# Side-chain edits to a minibinder against ribosomal protein uS11

The target was small ribosomal subunit protein uS11 from Bacteria candidate phyla.

Target sequence: MQRLISPRLYITASYNNTSVTLTDSKGNVIAWCTSGSLGFKGPKKATPFAASKVVETLLEKIGGIELDSVSVFVQGVGSGRDSALRAFASKGIDIRSLHDITPIPHNGCRPRKARRV

Starting binder sequence: GNYSFLLESDKNLIYVRILKDGAIKIIFLSPRVGSMTYDGDKIKYDPGGDIPKEDTIEFLKKLYKSRKDKKKIKKVIKKFMKKYDLKLVKEHEQ

In silico complex, binder last:
Amino acid sequence: MQRLISPRLYITASYNNTSVTLTDSKGNVIAWCTSGSLGFKGPKKATPFAASKVVETLLEKIGGIELDSVSVFVQGVGSGRDSALRAFASKGIDIRSLHDITPIPHNGCRPRKARRV
Amino acid sequence: GNYSFLLESDKNLIYVRILKDGAIKIIFLSPRVGSMTYDGDKIKYDPGGDIPKEDTIEFLKKLYKSRKDKKKIKKVIKKFMKKYDLKLVKEHEQ
Repeated sequence: MQRLISPRLYITASYNNTSVTLTDSKGNVIAWCTSGSLGFKGPKKATPFAASKVVETLLEKIGGIELDSVSVFVQGVGSGRDSALRAFASKGIDIRSLHDITPIPHNGCRPRKARRV
Repeated sequence: GNYSFLLESDKNLIYVRILKDGAIKIIFLSPRVGSMTYDGDKIKYDPGGDIPKEDTIEFLKKLYKSRKDKKKIKKVIKKFMKKYDLKLVKEHEQ
């Protein structure tokens, strides 16, 4: 039975989908699941319930692979993000770190920095 | 060897971790992502959550002092839970 040290979990939530991907420490994809791949349609793909099912299904797909010190990377906004995080965190798997990698427009985020006082 | 707690209120989702080397880490999962780590000497802080920075520092320092005694750790956690109306979702030791 394989054990992954420092794997990475990517949670991407948009207003019309929730996607979860597990990689090893080097970025090689081990498993993934999306709300669309589970048969959710339309707005239901972004619901808290769909997000929870995505995480549960991902963990079932990896079977007996033991995860240790998972680094979690979240992207996007919406209720699916929080629900996926709650579902994952509740499984008792050790979380090493959490990073928000949502892209931020450069011109939108930094007029303050450009205005140096 | 990690010991962890997942805590939840209406607005907050918080993951607290006592590391094998004794350092204490809190991760704010909701509403805003952030964290604080205390290793017995230095604080590293990425602002997040709705818990005041000073209260978070005090909480981590109390946990650090209690890190070798599970009963004391649980008392510190329960006091923090009462102060911020948090409920224990999951407790895990590895």

All structures and effects on binding described here were predicted computationally, and none was measured.

## Round 1

The starting design, which served as the first baseline, received two edits: Asp10 to Lys and Lys25 to Asn. Asp10 lay in a loop without persistent target contact, while Lys25, on strand 3, hydrogen-bonded to the backbone of target Arg96. The binder carrying both edits was predicted to underperform the baseline. No reliable bound pose emerged. The shorter Asn may have failed to reach the target backbone, although the charge reversal at position 10 could also have contributed.

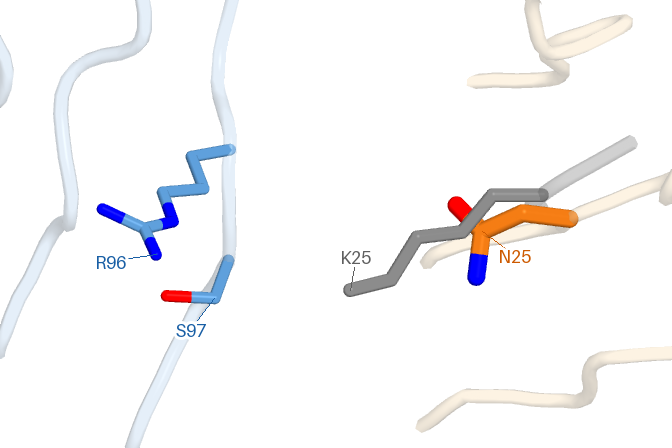
Binder Lys25 to Asn near target Arg96 and Ser97, with the old side chain in gray, the new one in orange and target residues in blue. These views use one predicted model apiece and draw its polar contacts as dashes; the text counts only contacts that most of the models share.

## Round 2

The edits were Ile27 to Thr and Val33 to Arg. Ile27, on binder strand 3, packed against target Ser97 and Leu98, and the loop residue Val33 against target Leu98 and Asp100. Predicted binding was down sharply relative to the baseline. The complex could not be modelled with confidence. Both edits put polar groups beside target Leu98, so either could have disrupted hydrophobic packing there.

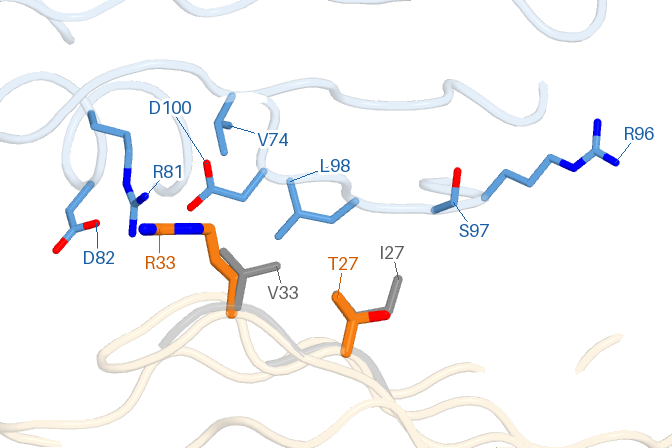
Binder Ile27 to Thr and Val33 to Arg, overlaid on the baseline pose near target Arg81, Ser97, Leu98 and Asp100.

## Round 3

Binder Lys25 to Glu was combined with Val33 to Phe, replacing the residues that bonded to the backbone of target Arg96 and rested on target Leu98 and Asp100, respectively. With these edits, affinity was expected to fall far below that of the baseline. The binder's placement became uncertain. Glu cannot donate a hydrogen bond as Lys does, and Phe may have been too bulky, but the two effects were not separable.

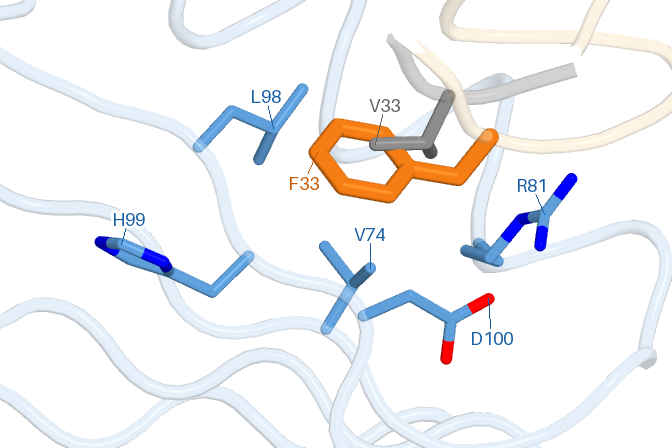
Binder Val33 to Phe among target Val74, Arg81, Leu98, His99 and Asp100.

## Round 4

The single edit was Tyr15 to Glu, on binder strand 2. The tyrosine packed against target Ile95 and hydrogen-bonded to both its backbone and target Asp94. In predicted binding, the variant was severely impaired relative to the baseline. It had no dependable pose. Glu removed the aromatic surface and brought a negative charge near target Asp94, both plausible reasons for the loss.

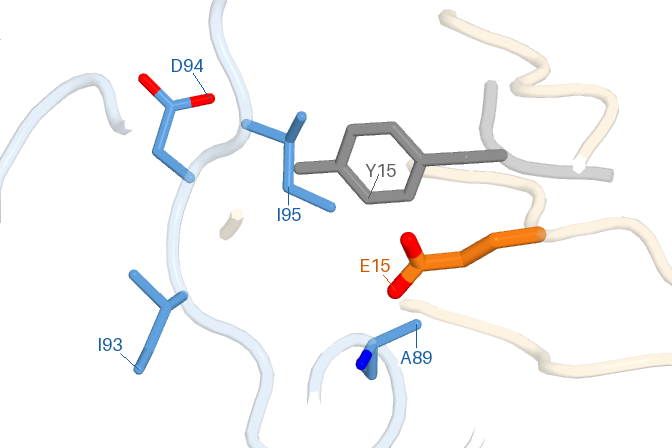
Binder Tyr15 to Glu beside target Ala89, Ile93, Asp94 and Ile95.

## Round 5

Val33 to Leu lengthened the binder loop side chain that lay against target Leu98 and Asp100. The variant was predicted to be on par with the baseline, and the edit was not kept. Leu33 preserved both contacts and also reached target Arg81. The site apparently accommodated a slightly larger aliphatic group without benefiting from it.

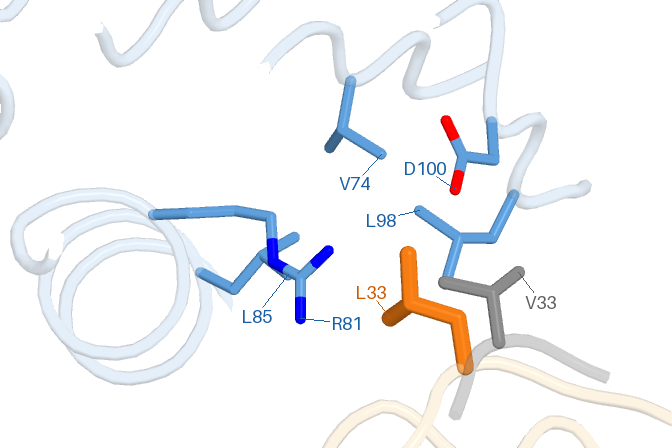
Binder Val33 to Leu with target Val74, Arg81, Leu85, Leu98 and Asp100.

## Round 6

This round paired Glu8 to Trp with Val33 to Tyr. Glu8, on binder strand 1, packed against target Arg86 and formed a salt bridge with it, while Val33 contacted target Leu98 and Asp100. The resulting binder was computed to underperform the baseline by a wide margin. No well-defined complex was obtained. Loss of the salt bridge, crowding by either aromatic ring, or both could have been responsible.

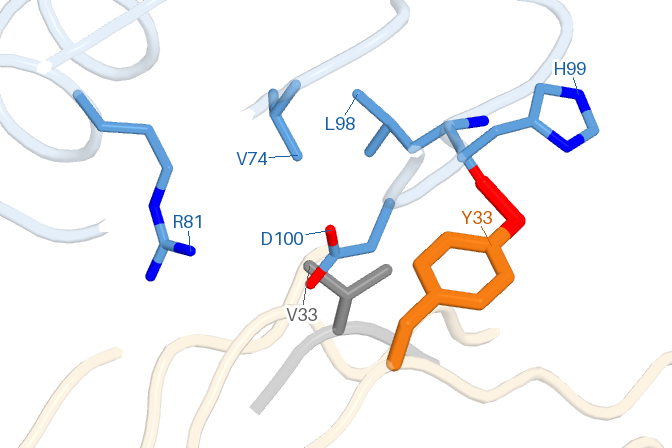
Binder Val33 to Tyr near target Val74, Arg81, Leu98 and Asp100.

## Round 7

Leu13 to Lys altered a residue on binder strand 2 that packed against target Arg86. Modelled binding was far down from the baseline, and the new contacts could not be assigned. Leucine can lie along the hydrocarbon portion of an arginine, whereas lysine probably placed a repelling positive charge next to it.

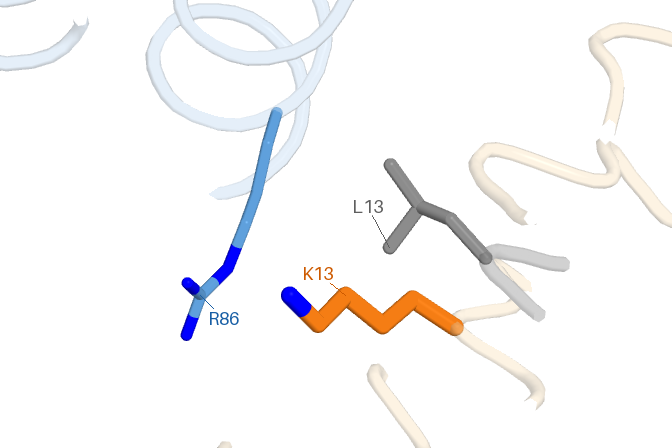
Binder Leu13 to Lys beside target Arg86.

## Round 8

The edits were Leu6 to Phe and Val33 to Lys. Leu6, on binder strand 1, rested on target helix residues Ala89 and Ser90, and Val33 on target Leu98 and Asp100. With this pair in place, affinity was predicted to drop steeply from the baseline. The model gave no trustworthy pose. Phe may have fitted poorly against the helix, and any attraction between Lys33 and target Asp100 was evidently insufficient to rescue the pair.

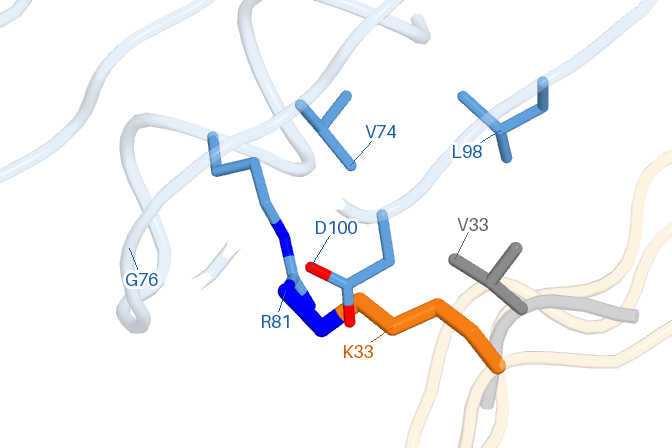
Binder Val33 to Lys among target Val74, Gly76, Arg81, Leu98 and Asp100.

## Round 9

Leu13 to Asp placed an acid at the binder position that packed against target Arg86. In computed binding, this variant was greatly impaired compared with the baseline. Its bound arrangement was unresolved. Although Asp could in principle pair with arginine, both charges had now fared badly here, suggesting that the nonpolar bulk of leucine was what mattered.

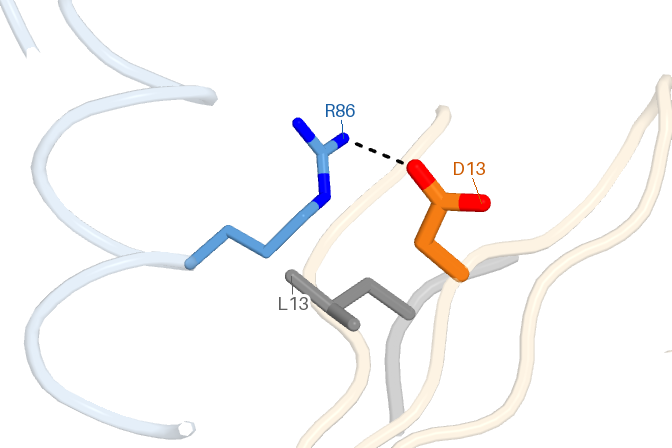
Binder Leu13 to Asp next to target Arg86.

## Round 10

The edit was Leu29 to Tyr, on binder strand 3, where the leucine contacted target Leu98. The prediction indicated a much poorer binder than the baseline. The variant could not be placed reliably on the target. A long, rigid ring with a polar tip was probably a poor fit for the space that leucine occupied.

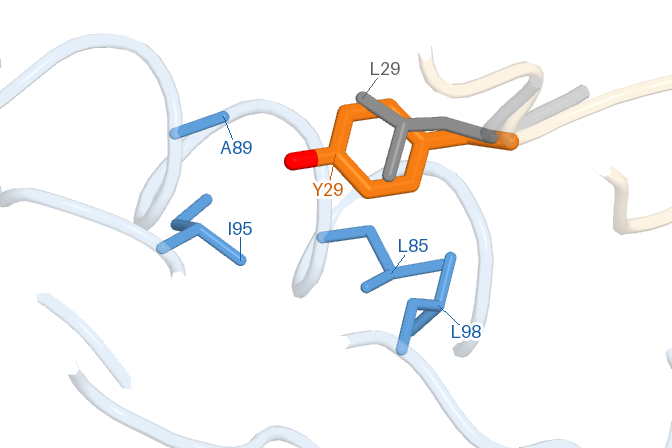
Binder Leu29 to Tyr with target Leu85, Ala89, Ile95 and Leu98.

## Round 11

Leu6 to Ile exchanged the binder side chain on target Ala89 and Ser90 for its isomer. The binder carrying this edit underperformed the baseline in predicted binding. No convincing pose was found. Because size and hydrophobicity were essentially conserved, shape was the likely cause: Ile branches closer to the backbone and may have met the target helix less snugly.

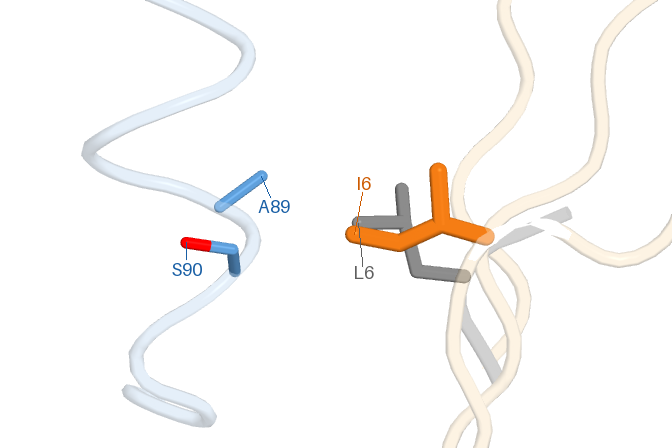
Binder Leu6 to Ile beside target Ala89 and Ser90.

## Round 12

Binder Leu6 to Phe was combined with Lys25 to Leu. Leu6 contacted target Ala89 and Ser90, and Lys25 bonded to the backbone of target Arg96. Computed binding was down heavily against the baseline, and the interface was left undefined. Leu25 lacked a side-chain donor, and Phe6 may have crowded the target helix, though neither edit was tested alone.

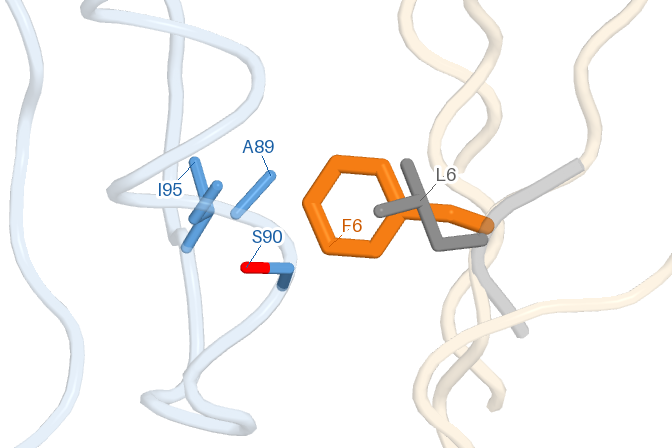
Binder Leu6 to Phe, overlaid on the baseline pose near target Ala89, Ser90 and Ile95.

## Round 13

Asn2 to Ile changed a residue on binder strand 1 that hydrogen-bonded to target Asp94. With this edit, affinity was expected to hold roughly steady, and the baseline was retained. Ile2 made no lasting target contact, while binder Arg17 gained packing against target Ile95. The lost bond was probably of little value, or was offset by that packing.

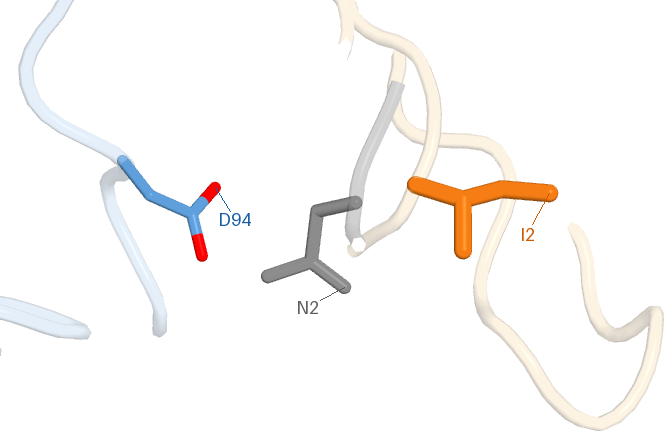
Binder Asn2 to Ile near target Asp94.

## Round 14

Asp39 to Asn neutralized a binder loop residue that had no persistent contact with the target. In predicted binding, the variant was essentially unchanged from the baseline, and it was not carried forward. Asn39 also stayed clear of the target, which likely explained why the edit mattered so little.

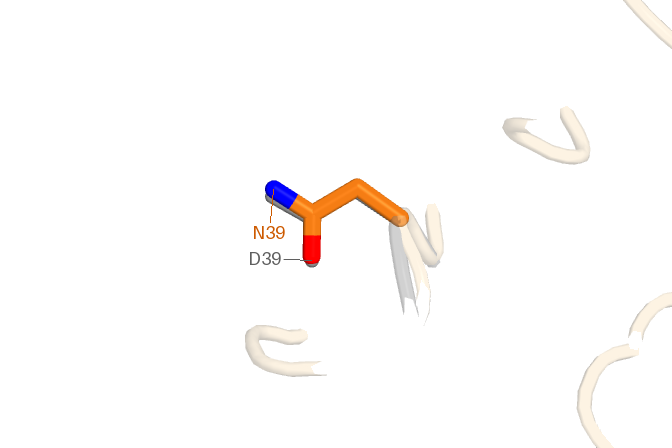
Binder Asp39 to Asn, with the old binder overlaid on the new pose and no target residue close enough to draw.

## Round 15

Two edits were made on binder strand 6: His92 to Leu and Gln94 to Gly. His92 packed against target Gly92 and hydrogen-bonded to its backbone, whereas Gln94 only grazed target Asp68 and Asp94. The variant was modelled as on par with the baseline, and neither edit was kept. Binder Leu92 still packed against target Gly92, and binder Gly94 had no stable contact. The hydrogen bond and the terminal side chain thus appeared dispensable.

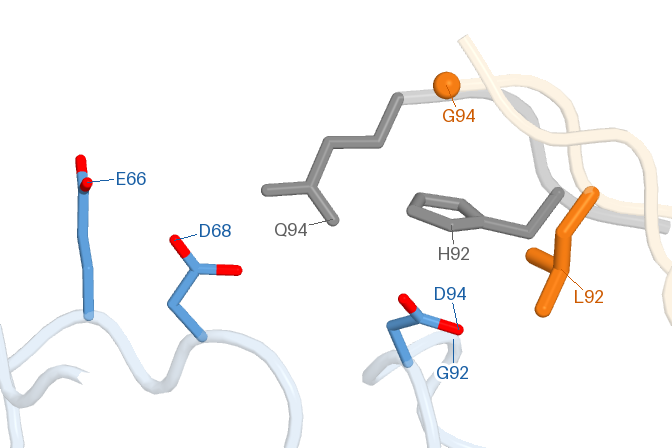
Binder His92 to Leu and Gln94 to Gly with target Glu66, Asp68, Gly92 and Asp94.

## Round 16

The binder edits were Glu8 to Met and Tyr15 to His. Glu8 formed the salt bridge with target Arg86, and Tyr15 engaged target Asp94 and Ile95. This binder was predicted to fall far short of the baseline. No credible bound structure resulted. Met could not supply the charge pairing, and the smaller His may not have spanned the contacts of tyrosine, but the share of each remained unknown.

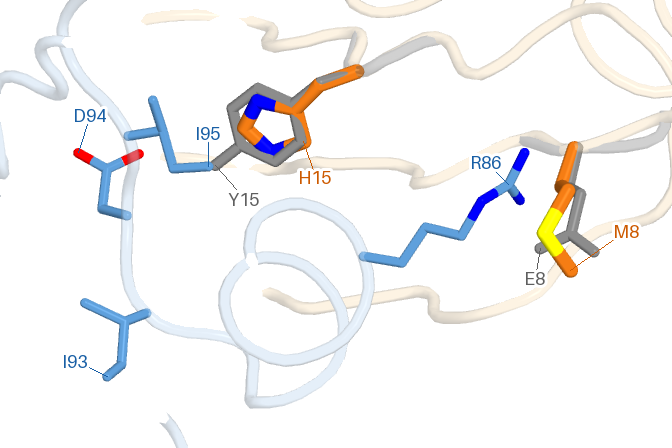
Binder Glu8 to Met and Tyr15 to His, overlaid on the baseline pose near target Arg86, Ile93, Asp94 and Ile95.

## Round 17

Asp46 to Glu, on binder strand 5, was paired with Lys74 to Glu, on binder helix 2. Neither original residue contacted the target consistently. Predicted binding was up by a large margin, and the variant with both edits became the baseline.

Neither glutamate formed a stable target contact, but the interface shifted elsewhere. Binder Lys25 gained a hydrogen bond to the backbone of target Ile95, binder Ile27 packed against that same residue, and binder His92 reached target Lys91. Binder Asn2 and Tyr15 lost their bonds to target Asp94, as did binder Arg17 its bond to the backbone of target Ile95. These contacts did not explain how the edits acted. A less positive binder might better suit this basic target, but neither edit could be credited individually.

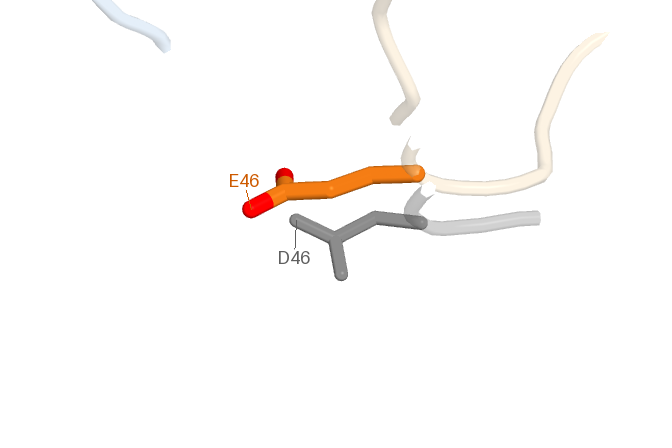
Binder Asp46 to Glu, with no target residue near enough to be drawn.

## Round 18

Ser35 to Ile replaced a small polar residue on binder strand 4 that had no sustained target contact. With this edit, affinity was predicted to rise above the baseline, and Ile35 was carried forward alongside Glu46 and Glu74.

Ile35 only brushed target Ile95 and Arg96. Binder Tyr15 gained packing against target Ala89 and Gly92, and exchanged its backbone hydrogen bond at target Ile95 for one at target Gly92. Binder Ile27 and Leu29 both lost contact with target Leu98. The gain may therefore have come more from a reseating of the binder's sheet than from the light contact of Ile35 itself.

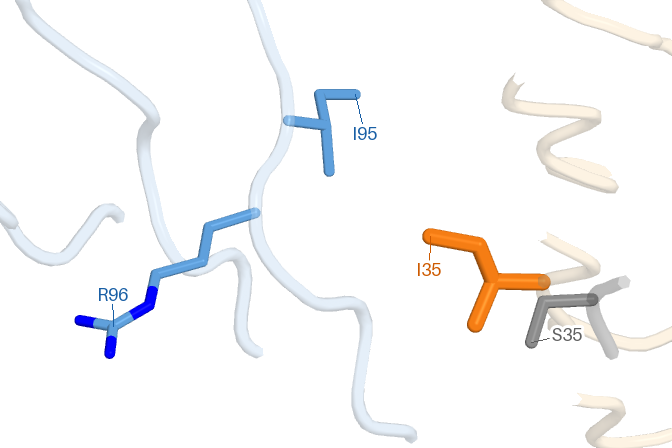
Binder Ser35 to Ile near target Ile95 and Arg96.

## Round 19

The edits were Leu29 to Tyr and Val33 to Gln. In the updated baseline, binder Leu29 packed against target Leu85, and binder Val33 against target Leu98 and Asp100. In modelled binding, the variant was strongly impaired. Its position on the target could not be established. Tyr29 alone had been damaging in the starting design and may have sufficed here, although the polar Gln could also have disturbed packing.

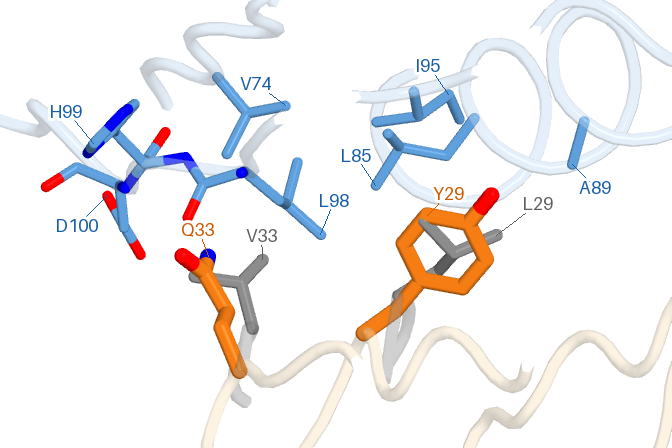
Binder Leu29 to Tyr and Val33 to Gln among target Val74, Leu85, Ile95, Leu98 and Asp100.

## Final design and target preferences

The best design carried Ser35 to Ile, Asp46 to Glu and Lys74 to Glu. It was predicted to bind far better than the starting design, and its interface was modelled with confidence.

Final binder sequence: GNYSFLLESDKNLIYVRILKDGAIKIIFLSPRVGIMTYDGDKIKYEPGGDIPKEDTIEFLKKLYKSRKDKKKIEKVIKKFMKKYDLKLVKEHEQ

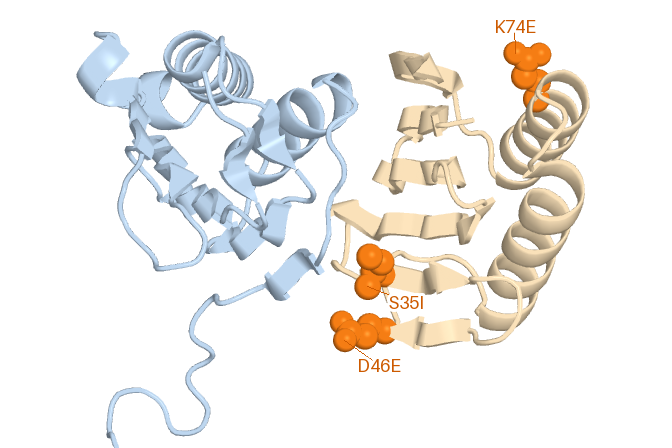
The whole final complex, with the target in pale blue, the binder in pale orange and side chains that differ from the start as orange spheres.

Along the target helix, the predictions favored closely fitting aliphatic side chains and an acidic partner for target Arg86. Binder Glu8 supplied that salt bridge, with binder Leu6, Leu13 and Val89 packed around the same arginine and Leu6 also covering target Ala89 and Ser90. Leucine was preferred to either charge at position 13, and even to isoleucine at position 6. Binder Leu29 met target Leu85, and binder Ser30 hydrogen-bonded to target Asp82. Support for Glu8 came only from paired edits, and Ser30 and Val89 were never varied.

Along the adjoining target loop, the predictions favored tyrosine at binder position 15, which packed against target Ala89, Gly92, Ile93 and Ile95 and bonded to the loop's backbone. Binder Ile27 added nonpolar contact with target Ile95, while the long, basic Arg17 and Lys25 of the binder paired with target Asp94 and donated hydrogen bonds to the target backbone. Against target Leu98 and Asp100, a modest aliphatic residue, Val or Leu, suited binder position 33.

The predictions argued against charge at binder position 13, Glu at 15 and Tyr at 29. Less directly, since the edits came in pairs, they also disfavored Phe at 6, Thr at 27, replacement of Lys25, and aromatic or long polar residues at 33. Positions 2, 39, 92 and 94 tolerated the edits tried. Overall, the predictions favored keeping the central contact residues intact, with Ile at binder position 35 on the edge of the interface and the Glu46 and Glu74 pair outside it.